The target is a bacterial ABM domain-containing protein, or one domain of it: MQHVLIIHEVEDYQIWKKVFDRATDIRKKAGEISYQVLKYENEPNKIVHFSVWTSITDAKAFFESPELVKIRKEAGVKAPEFIYLEELESGVL

The starting binder is an antibody Fv: VH: QVQLVQSGAEVKKPGASVKVSCKAFGYNFTNYEMHWVRQAPGQGLEWVGWIYIRNGKTNYAQKFQGRVTMTRDTSISTAYMELSRLRSDDTAVYYCARADFWDLVMDIWGQGTMVTVSS VL: DIQMTQSPSSVSASVGDRVTIACRASESTLGFLNWYQQRPGKAPQLLIYADTTLQSGVPSRFSGSGSGTDFTLTINSLQPEDFATYYCQQTGIPPYTFGGGTKLEIK

Folding the sequences together gives this model.
Amino acid sequence: MQHVLIIHEVEDYQIWKKVFDRATDIRKKAGEISYQVLKYENEPNKIVHFSVWTSITDAKAFFESPELVKIRKEAGVKAPEFIYLEELESGVL
Amino acid sequence: QVQLVQSGAEVKKPGASVKVSCKAFGYNFTNYEMHWVRQAPGQGLEWVGWIYIRNGKTNYAQKFQGRVTMTRDTSISTAYMELSRLRSDDTAVYYCARADFWDLVMDIWGQGTMVTVSS
Amino acid sequence: DIQMTQSPSSVSASVGDRVTIACRASESTLGFLNWYQQRPGKAPQLLIYADTTLQSGVPSRFSGSGSGTDFTLTINSLQPEDFATYYCQQTGIPPYTFGGGTKLEIK
């Protein structure tokens, strides 16, 4: 399972969330399988997008595309960090 | 020229399945998604779902989930929509329409395929 | 699901008239509101996308206005070929719902 962890600060969560929701089908087409939206416990506008992808190559192409750079700027995203991960193990306790 | 050409009209009985085809001409088939939209006689337009041609991923309106299957054959630039367990209220014209990946704009439509479901 | 409400359901007008058609969404369409024209017996044709952008090849007498949840299609100086049914559609959040349509008839 291939994962993408995106950590970024957003200027306004509600504005960012509208843009994020609008991109649902675009992300699905690009190869996103599932996602979680998380926030830092003590920083309400520091938002984490943790997602599962069919391909890290496709995820990189999507998140680094000129179109998505523009979309993030319009959504009020600051200093985004993209971390591409490969799953070693998962479980339920 | 950019064009979508659909298969001919179909008459089906309740409980049967129908498979409508949509052949693309004049553009790079794999660079677009194909949407399916239906219109019952005298009624408005209803979105059924999309297939992204490059990778075959789909998204269906919840109303059709479990009864619709969208596929494509890139070797002949053709998209398909199959609807199973047909009912009389599935009687409609079924359109295919391509859409751009980023803006989700359905700019080119097929001519439509009439599917009639009657006992 | 986003509900799309068009008004009026029909309108009678004469060649040369100015016509407006309203479309209201139950929640924001996120800047992805489209307008289509459907002539009798024909497939829909795209007129306007992204709320206000005129599709290439569409006559300038057509215009879209509005944002968020409230949108208007305007046809200035109505022509004989404009007598058709008009649909709005949102493509912001799936399912990509259409309005119920507005039938424009010759008076």
């Amino acid at each position: 399972m291939q994962h993408v962890l995106i950590i970024h600060e957003v200027e306004d969560y509600q504005i960012w969330k509208k843009v994020f929701d609008r991109a649902t089908d675009i992300r699905k087409k690009a190869g996103e399988i599932s996602y979680q939206v998380l926030k830092y416990e003590n920083e309400p506008n520091k938002i984490v997008h943790f997602s599962v992808w069919t391909s890290i190559t496709d995820a990189k192409a999507f998140f680094e595309s000129p179109e998505l750079v523009k979309i993030r700027k319009e959504a009020g995203v600051k200093a985004p960090e993209f971390i591409y991960l490969e799953e070693l193990e998962s479980g339920v306790l | 020229q950019v064009q979508l050409v659909q298969s001919g009209a179909e008459v089906k009985k309740p409980g049967a399945s129908v498979k409508v085809s949509c052949k693309a001409f004049g553009y790079n088939f794999t660079n677009y998604e194909m949407h399916w939209v239906r219109q019952a006689p005298g009624q408005g337009l209803e979105w059924v779902g999309w297939i992204y041609i490059r990778n075959g991923k789909t998204n269906y309106a919840q109303k059709f989930q479990g009864r619709v299957t969208m596929t494509r054959d890139t070797s002949i630039s053709t998209a398909y929509m199959e609807l199973s367990r047909l009912r009389s209220d599935d009687t409609a014209v079924y359109y295919c329409a391509r859409a751009d990946f980023w803006d989700l704009v359905m700019d080119i439509w097929g001519q439509g395929t009439m599917v009639t479901v009657s006992s | 699901d986003i509900q799309m409400t068009q008004s009026p359901s029909s309108v009678s007008a004469s060649v040369g008239d100015r016509v407006t058609i309203a479309c209201r969404a139950s929640e924001s369409t996120l800047g992805f509101l489209n307008w289509y024209q459907q002539r009798p017996g024909k497939a829909p044709q795209l007129l306007i996308y992204a709320d206000t952008t005129l599709q290439s090849g569409v006559p300038s007498r057509f215009s879209g206005s509005g944002s968020g949840t409230d949108f208007t299609l305007t046809i200035n100086s109505l022509q004989p070929e404009d007598f058709a049914t008009y649909y709005c559609q949102q493509t912001g959040i799936p399912p990509y719902t259409f309005g119920g349509g507005t039938k424009l008839e010759i008076k």

The site is mostly helical. At one end, K29 is surrounded by H:E33, H:W50, H:Y52 and H:F101, while nearby D25 takes hydrogen bonds from H:W50, H:N59 and L:Y96. H:W102 covers a largely hydrophobic patch around I26, F62 and I71, and the light chain rests against K18 and R22.

H: and L: mark the heavy and light chains, each numbered sequentially, and residues without a prefix belong to the target. Each variant is built on and compared with the template, the best design so far. All structures and binding outcomes here are a model's predictions, not measurements.

H:F101M+H:W102N+L:L30Y is predicted to bind far worse. In the template, the two CDR-H3 aromatics share I26, with H:F101 extending to K29 and A30 and H:W102 to F62, S65, E67 and I71. L:L30 lies against K18 and R22. The variant cannot be placed reliably, but losing both rings probably strips away much hydrophobic packing.

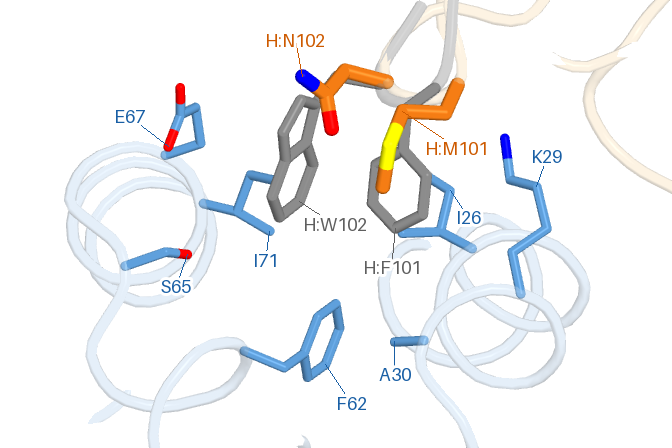
H:W102N+H:F101M is overlaid on the template's pose near I26, K29 and F62, with old side chains gray, new ones orange and target residues blue. Only one of the repeated predictions is pictured each time, with dashes for its possible hydrogen bonds; only those that persist from model to model count as bonds in the text.

For H:N59Q+H:W102R, the predicted effect is strongly negative. Glutamine lengthens the amide that hydrogen-bonds to D25, and arginine brings a charge to the hydrophobic patch. The new pose is uncertain, though replacing the tryptophan is a plausible cause.

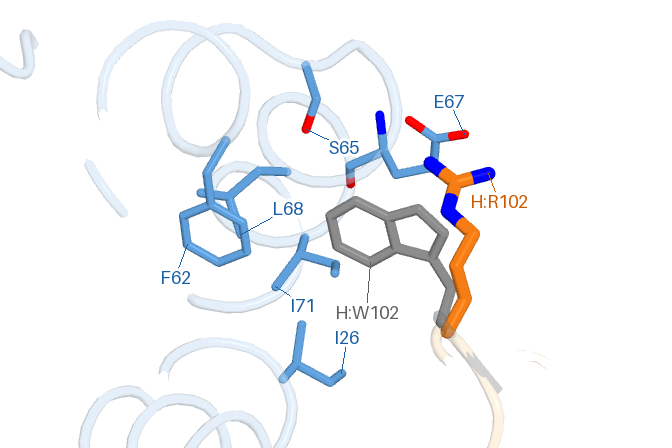
H:W102R is laid onto the template's pose beside I26, F62, E67 and I71.

L:F32Y+L:Y96N is predicted to impair binding. The template's L:F32 leans on R22, and L:Y96 hydrogen-bonds to D25. Asparagine may be too short to keep that bond, but there is no dependable structure to check.

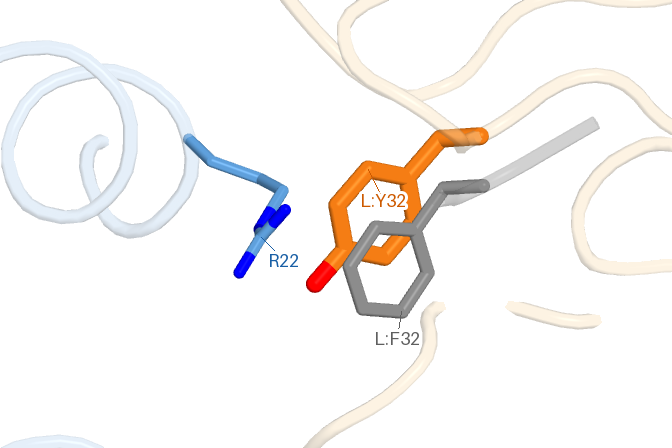
L:F32Y is shown beside R22.

H:F101R+H:D103S is predicted to bind much worse. H:D103 only grazes R22, whereas H:F101 sits among I26, K29 and A30. The new contacts are unresolved, but both mutations add net positive charge, which may be unwelcome near R22 and K29.

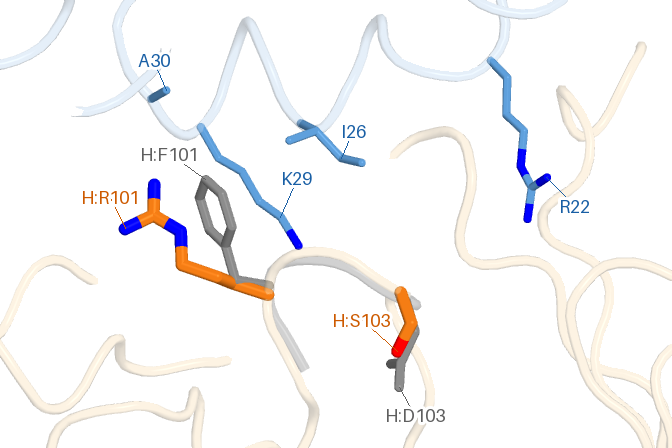
H:F101R+H:D103S is shown with R22, I26, K29 and A30.

H:W102N+L:L30W+L:Y96K has a large negative predicted effect, and no clear pose emerges. It removes the ring over the hydrophobic patch and the hydroxyl that reaches D25, while adding bulk beside K18 and R22. Any of these could contribute.

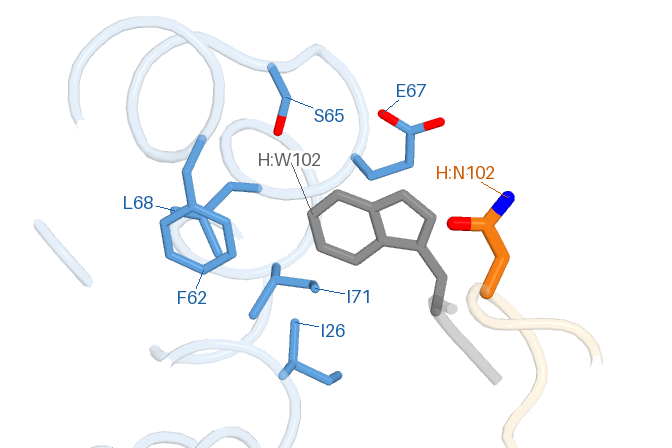
H:W102N is overlaid on the template's pose near I26, F62 and I71.

H:N59R+H:D100E is predicted to improve binding greatly. In CDR-H2, the asparagine's hydrogen bond to D25 gives way to an arginine that lies against D25 and forms a salt bridge, despite the like charge of nearby K28. H:E100 only brushes K29, as the aspartate does. The new charge pair is thus the likelier source of the gain, though neither mutation is tested alone. Both enter the template.

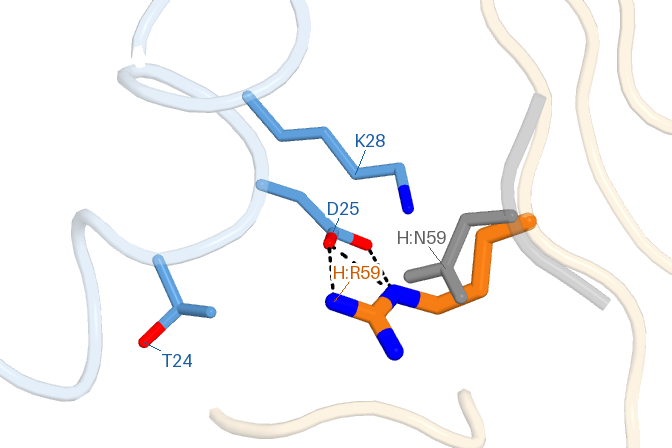
H:N59R is shown with T24, D25 and K28.

H:W102F+H:M106P+L:F32Y leaves predicted binding about the same, so the template stays. Phenylalanine keeps I26, E67 and I71 but gives up F62, L68 and a backbone hydrogen bond to R22. Its neighbours may compensate, since H:F101 now reaches F62 and H:L104 reaches I26. L:Y32 still rests on R22, and neither H:M106 nor H:P106 makes a lasting target contact.

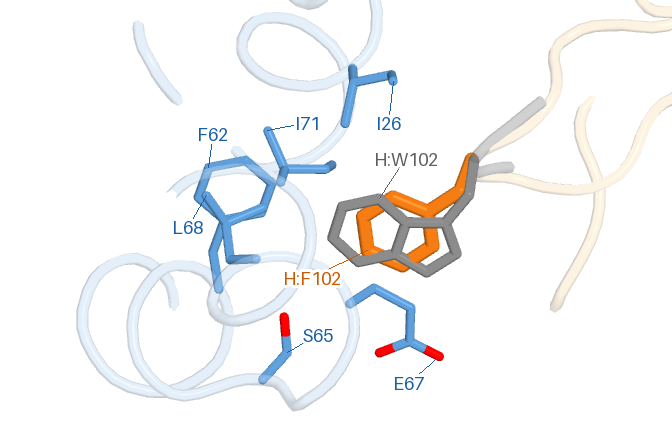
H:W102F is shown among I26, F62, E67 and I71.

H:F101Y+L:G92L is predicted to bind worse. The tyrosine hydrogen-bonds to the backbone of I26 but loses the A30 contact and the backbone hydrogen bond to K29. L:L92 picks up R22 as L:L30 lets go of it, H:K57 gains K29, and L:Y96 loses its packing against D25. The new contacts apparently do not repay the lost ones.

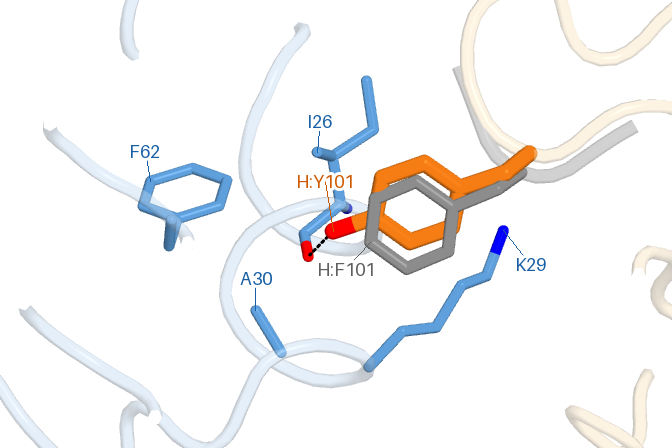
H:F101Y is shown with I26, K29, A30 and F62.

H:K57N+H:D103I+L:P94V is predicted to impair binding severely. H:N57 gains a hydrogen bond to the K29 backbone, but H:I103 loses the backbone bond to R22. L:V94 hardly reaches D25, and H:R59 and L:Y96 also stop packing against it. This loosening around D25 may outweigh the extra packing by H:F101 and H:L104.

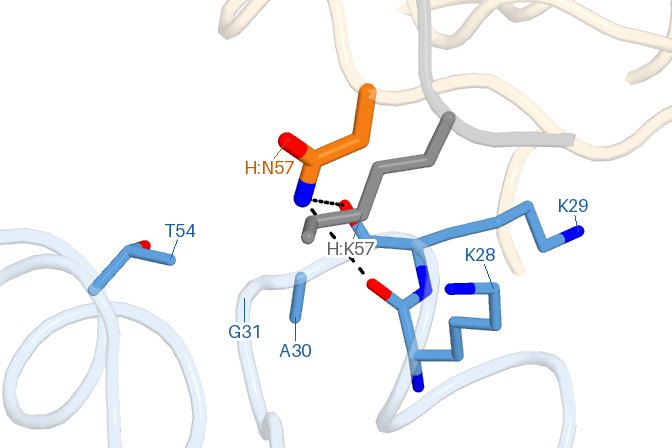
H:K57N is shown near K28, K29, G31 and T54.

With H:D103W+L:G92D+L:Y96K, the predicted effect is strongly negative. In the template, the H:D103 backbone bonds to R22, L:G92 skims D21 and R22, and L:Y96 holds D25. Without a trustworthy pose, crowding at R22, repulsion from D21 and loss of the tyrosine's bond all remain possible.

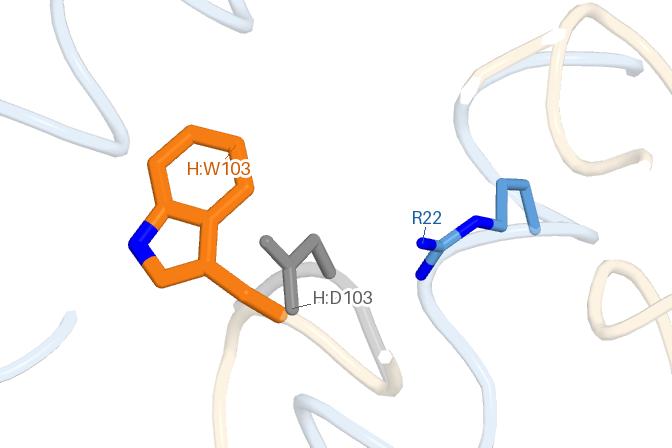
H:D103W is laid onto the template's pose beside R22.

L:T91Y+L:P94Y is predicted to bind far worse. In CDR-L3, L:T91 lightly touches R22 and L:P94 sits against D25. The variant's placement is unclear, but two large rings may not fit where these compact residues lie.

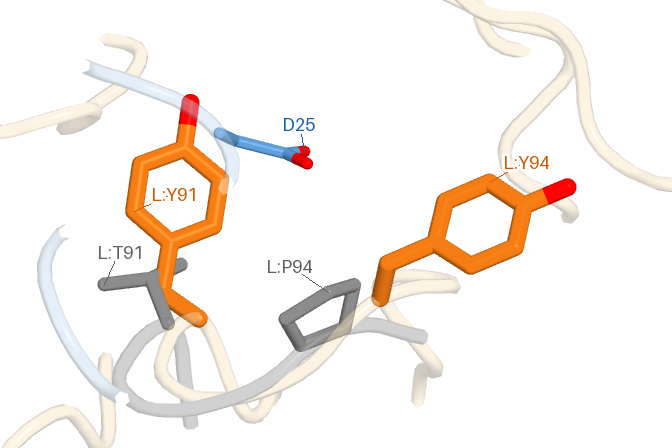
L:T91Y+L:P94Y is shown with D25.

For H:E33D+H:K57V, the predicted effect is positive. The shorter acid in CDR-H1 keeps both its packing and its salt bridge with K29. H:V57 settles against K28, which the lysine scarcely reaches, and removing a positive charge beside K28 may also ease repulsion. Their shares cannot be separated, and both are carried forward.

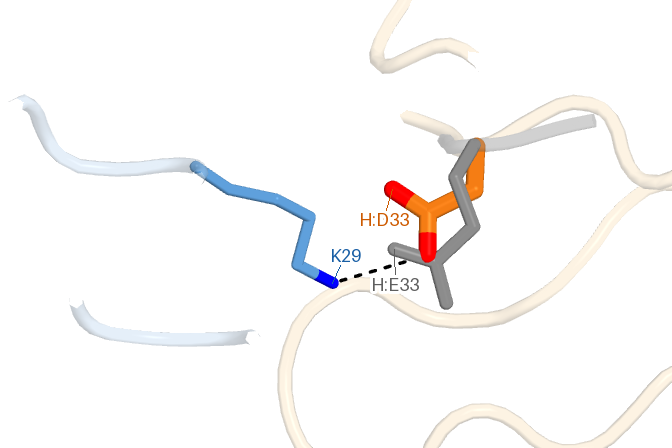
H:E33D is shown beside K29.

H:Y52H+H:N55D+H:W102Y is predicted to impair binding greatly and yields no reliable pose. It alters the ring against K29, the amide bonded to that lysine's backbone, and the ring on the hydrophobic patch. Since an earlier variant tolerates H:W102F, a smaller ring alone seems an incomplete explanation. The added hydroxyl or the changes around K29 may matter more.

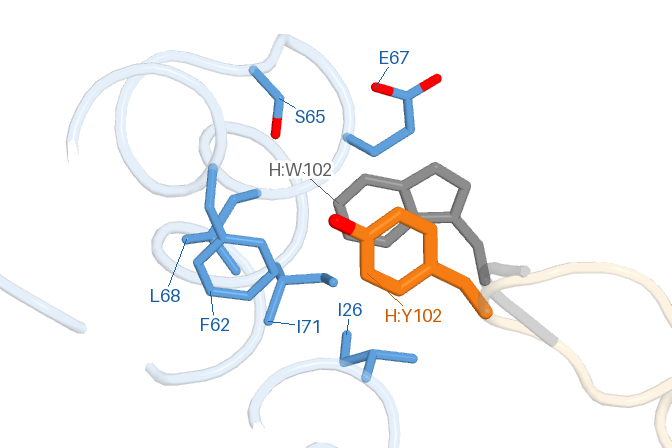
H:W102Y is overlaid on the template's pose near I26, F62 and I71.

H:D33P+H:E100V+L:P94N is predicted to bind much worse. Two acids near K29 disappear, including its salt-bridge partner, along with the proline against D25. The resulting contacts are unknown, but leaving K29 without a countercharge is probably costly.

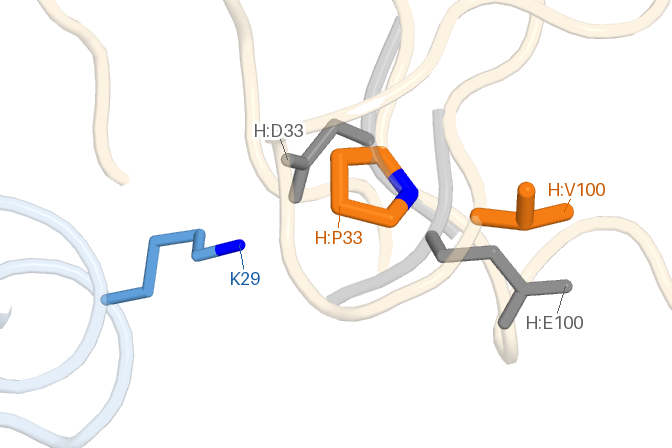
H:D33P+H:E100V is laid onto the template's pose beside K29.

H:N55D+L:F32I has a negative predicted effect. Aspartate lacks the amide's hydrogen-bond donor, and here it loses the bond to the K29 backbone and sits near the like-charged D58. L:I32 still contacts R22, while H:F101 slips off I26. The misplaced acid looks like the larger problem, though it is not tested separately.

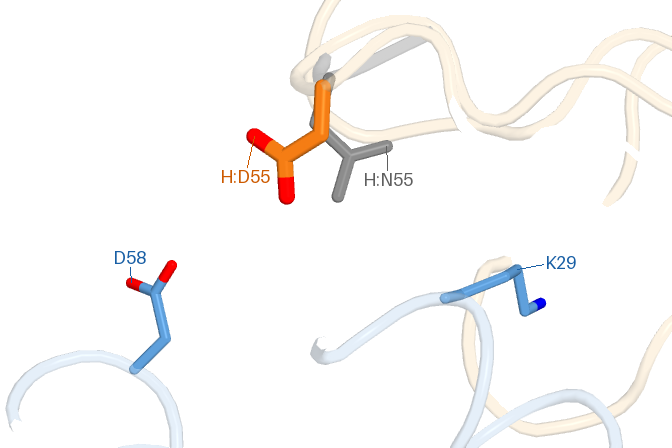
H:N55D is shown with K29 and D58.

H:E100D+L:G92F+L:P94S is predicted to bind better. Where glycine offers almost no contact, L:F92 lies against K18 and R22, whose long aliphatic stems suit a ring, and its backbone hydrogen-bonds to R22. L:S94 trades the proline's packing for a hydrogen bond to D25, and H:D100 stays at the fringe of K29. Elsewhere, R22 gains a bond from the H:W102 backbone and loses contact with L:L30. All three mutations join the template.

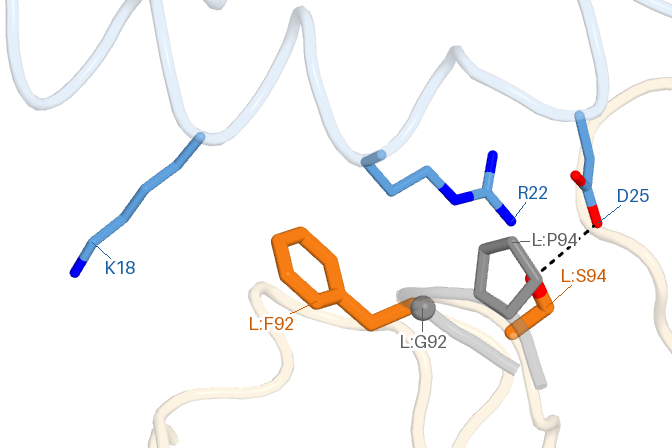
L:G92F+L:P94S is shown with K18, R22 and D25.

H:W50N+H:Y52D is predicted to impair binding severely. In the template, H:W50 hydrogen-bonds to D25 and spans D25, K28 and K29, while H:Y52 flanks K29. The variant has no well-defined pose, and small polar residues probably cannot replace this aromatic wall.

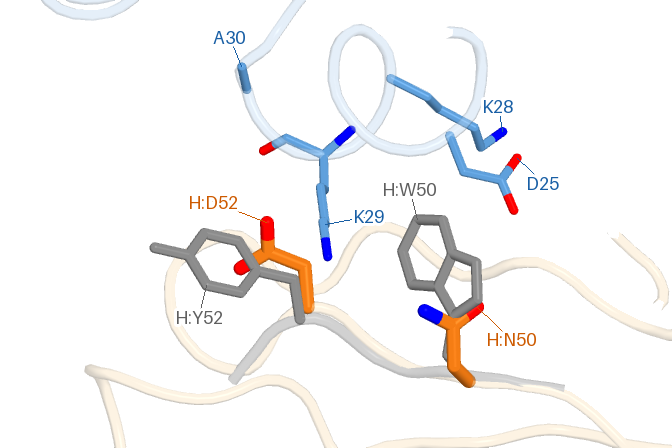
H:W50N+H:Y52D is overlaid on the template's pose near D25, K28 and K29.

H:D33E+L:F92I is predicted to bind worse. Glutamate keeps the salt bridge to K29, so the contacts reveal no penalty there. L:I92 still touches R22 but loses K18 and the backbone hydrogen bond, suggesting that the ring's reach matters.

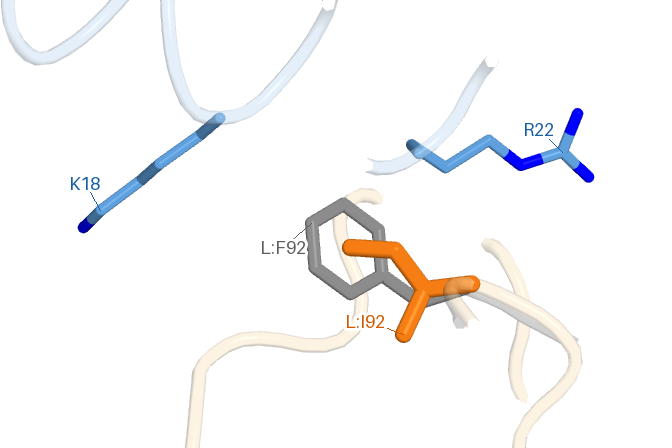
L:F92I is shown with K18 and R22.

The best design overall carries H:E33D+H:K57V+H:N59R+L:G92F+L:P94S and is predicted to bind far better than the start, with a confidently modelled interface: VH: QVQLVQSGAEVKKPGASVKVSCKAFGYNFTNYDMHWVRQAPGQGLEWVGWIYIRNGVTRYAQKFQGRVTMTRDTSISTAYMELSRLRSDDTAVYYCARADFWDLVMDIWGQGTMVTVSS VL: DIQMTQSPSSVSASVGDRVTIACRASESTLGFLNWYQQRPGKAPQLLIYADTTLQSGVPSRFSGSGSGTDFTLTINSLQPEDFATYYCQQTFISPYTFGGGTKLEIK

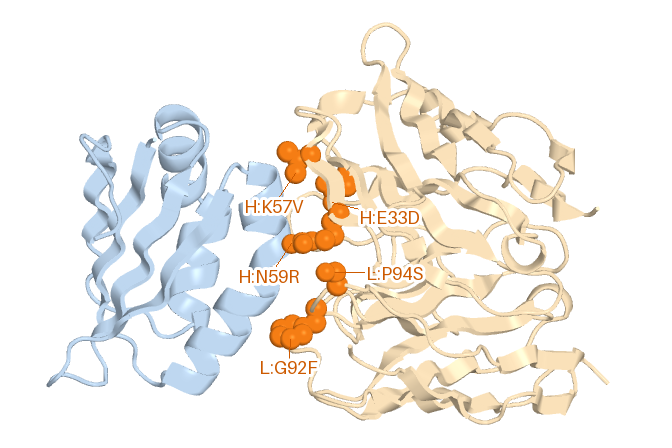
The final complex is shown with the target pale blue, the binder pale orange and the side chains that differ from the start as orange spheres.

The predictions favor a binder that encloses D25 and K29 and gives each a countercharge. For D25, that means H:R59, supported by hydrogen bonds from H:W50, L:Y96 and a small L:S94. For K29, it means the acid H:D33, the rings of H:W50, H:Y52 and H:F101, and the neutral amide H:N55 at its backbone, with an uncharged H:V57 alongside K28. The patch around I26, F62 and I71 calls for a hydrophobic aromatic such as H:W102, with phenylalanine tolerated in one combination, while K18 and R22 suit the ring of L:F92.

Because the mutations come in groups, the warnings are inferences. The predictions disfavor charged or small polar replacements for the interface aromatics, removal of the acid facing K29, an acid in place of H:N55, and bulky rings at light-chain positions 91 and 94 together.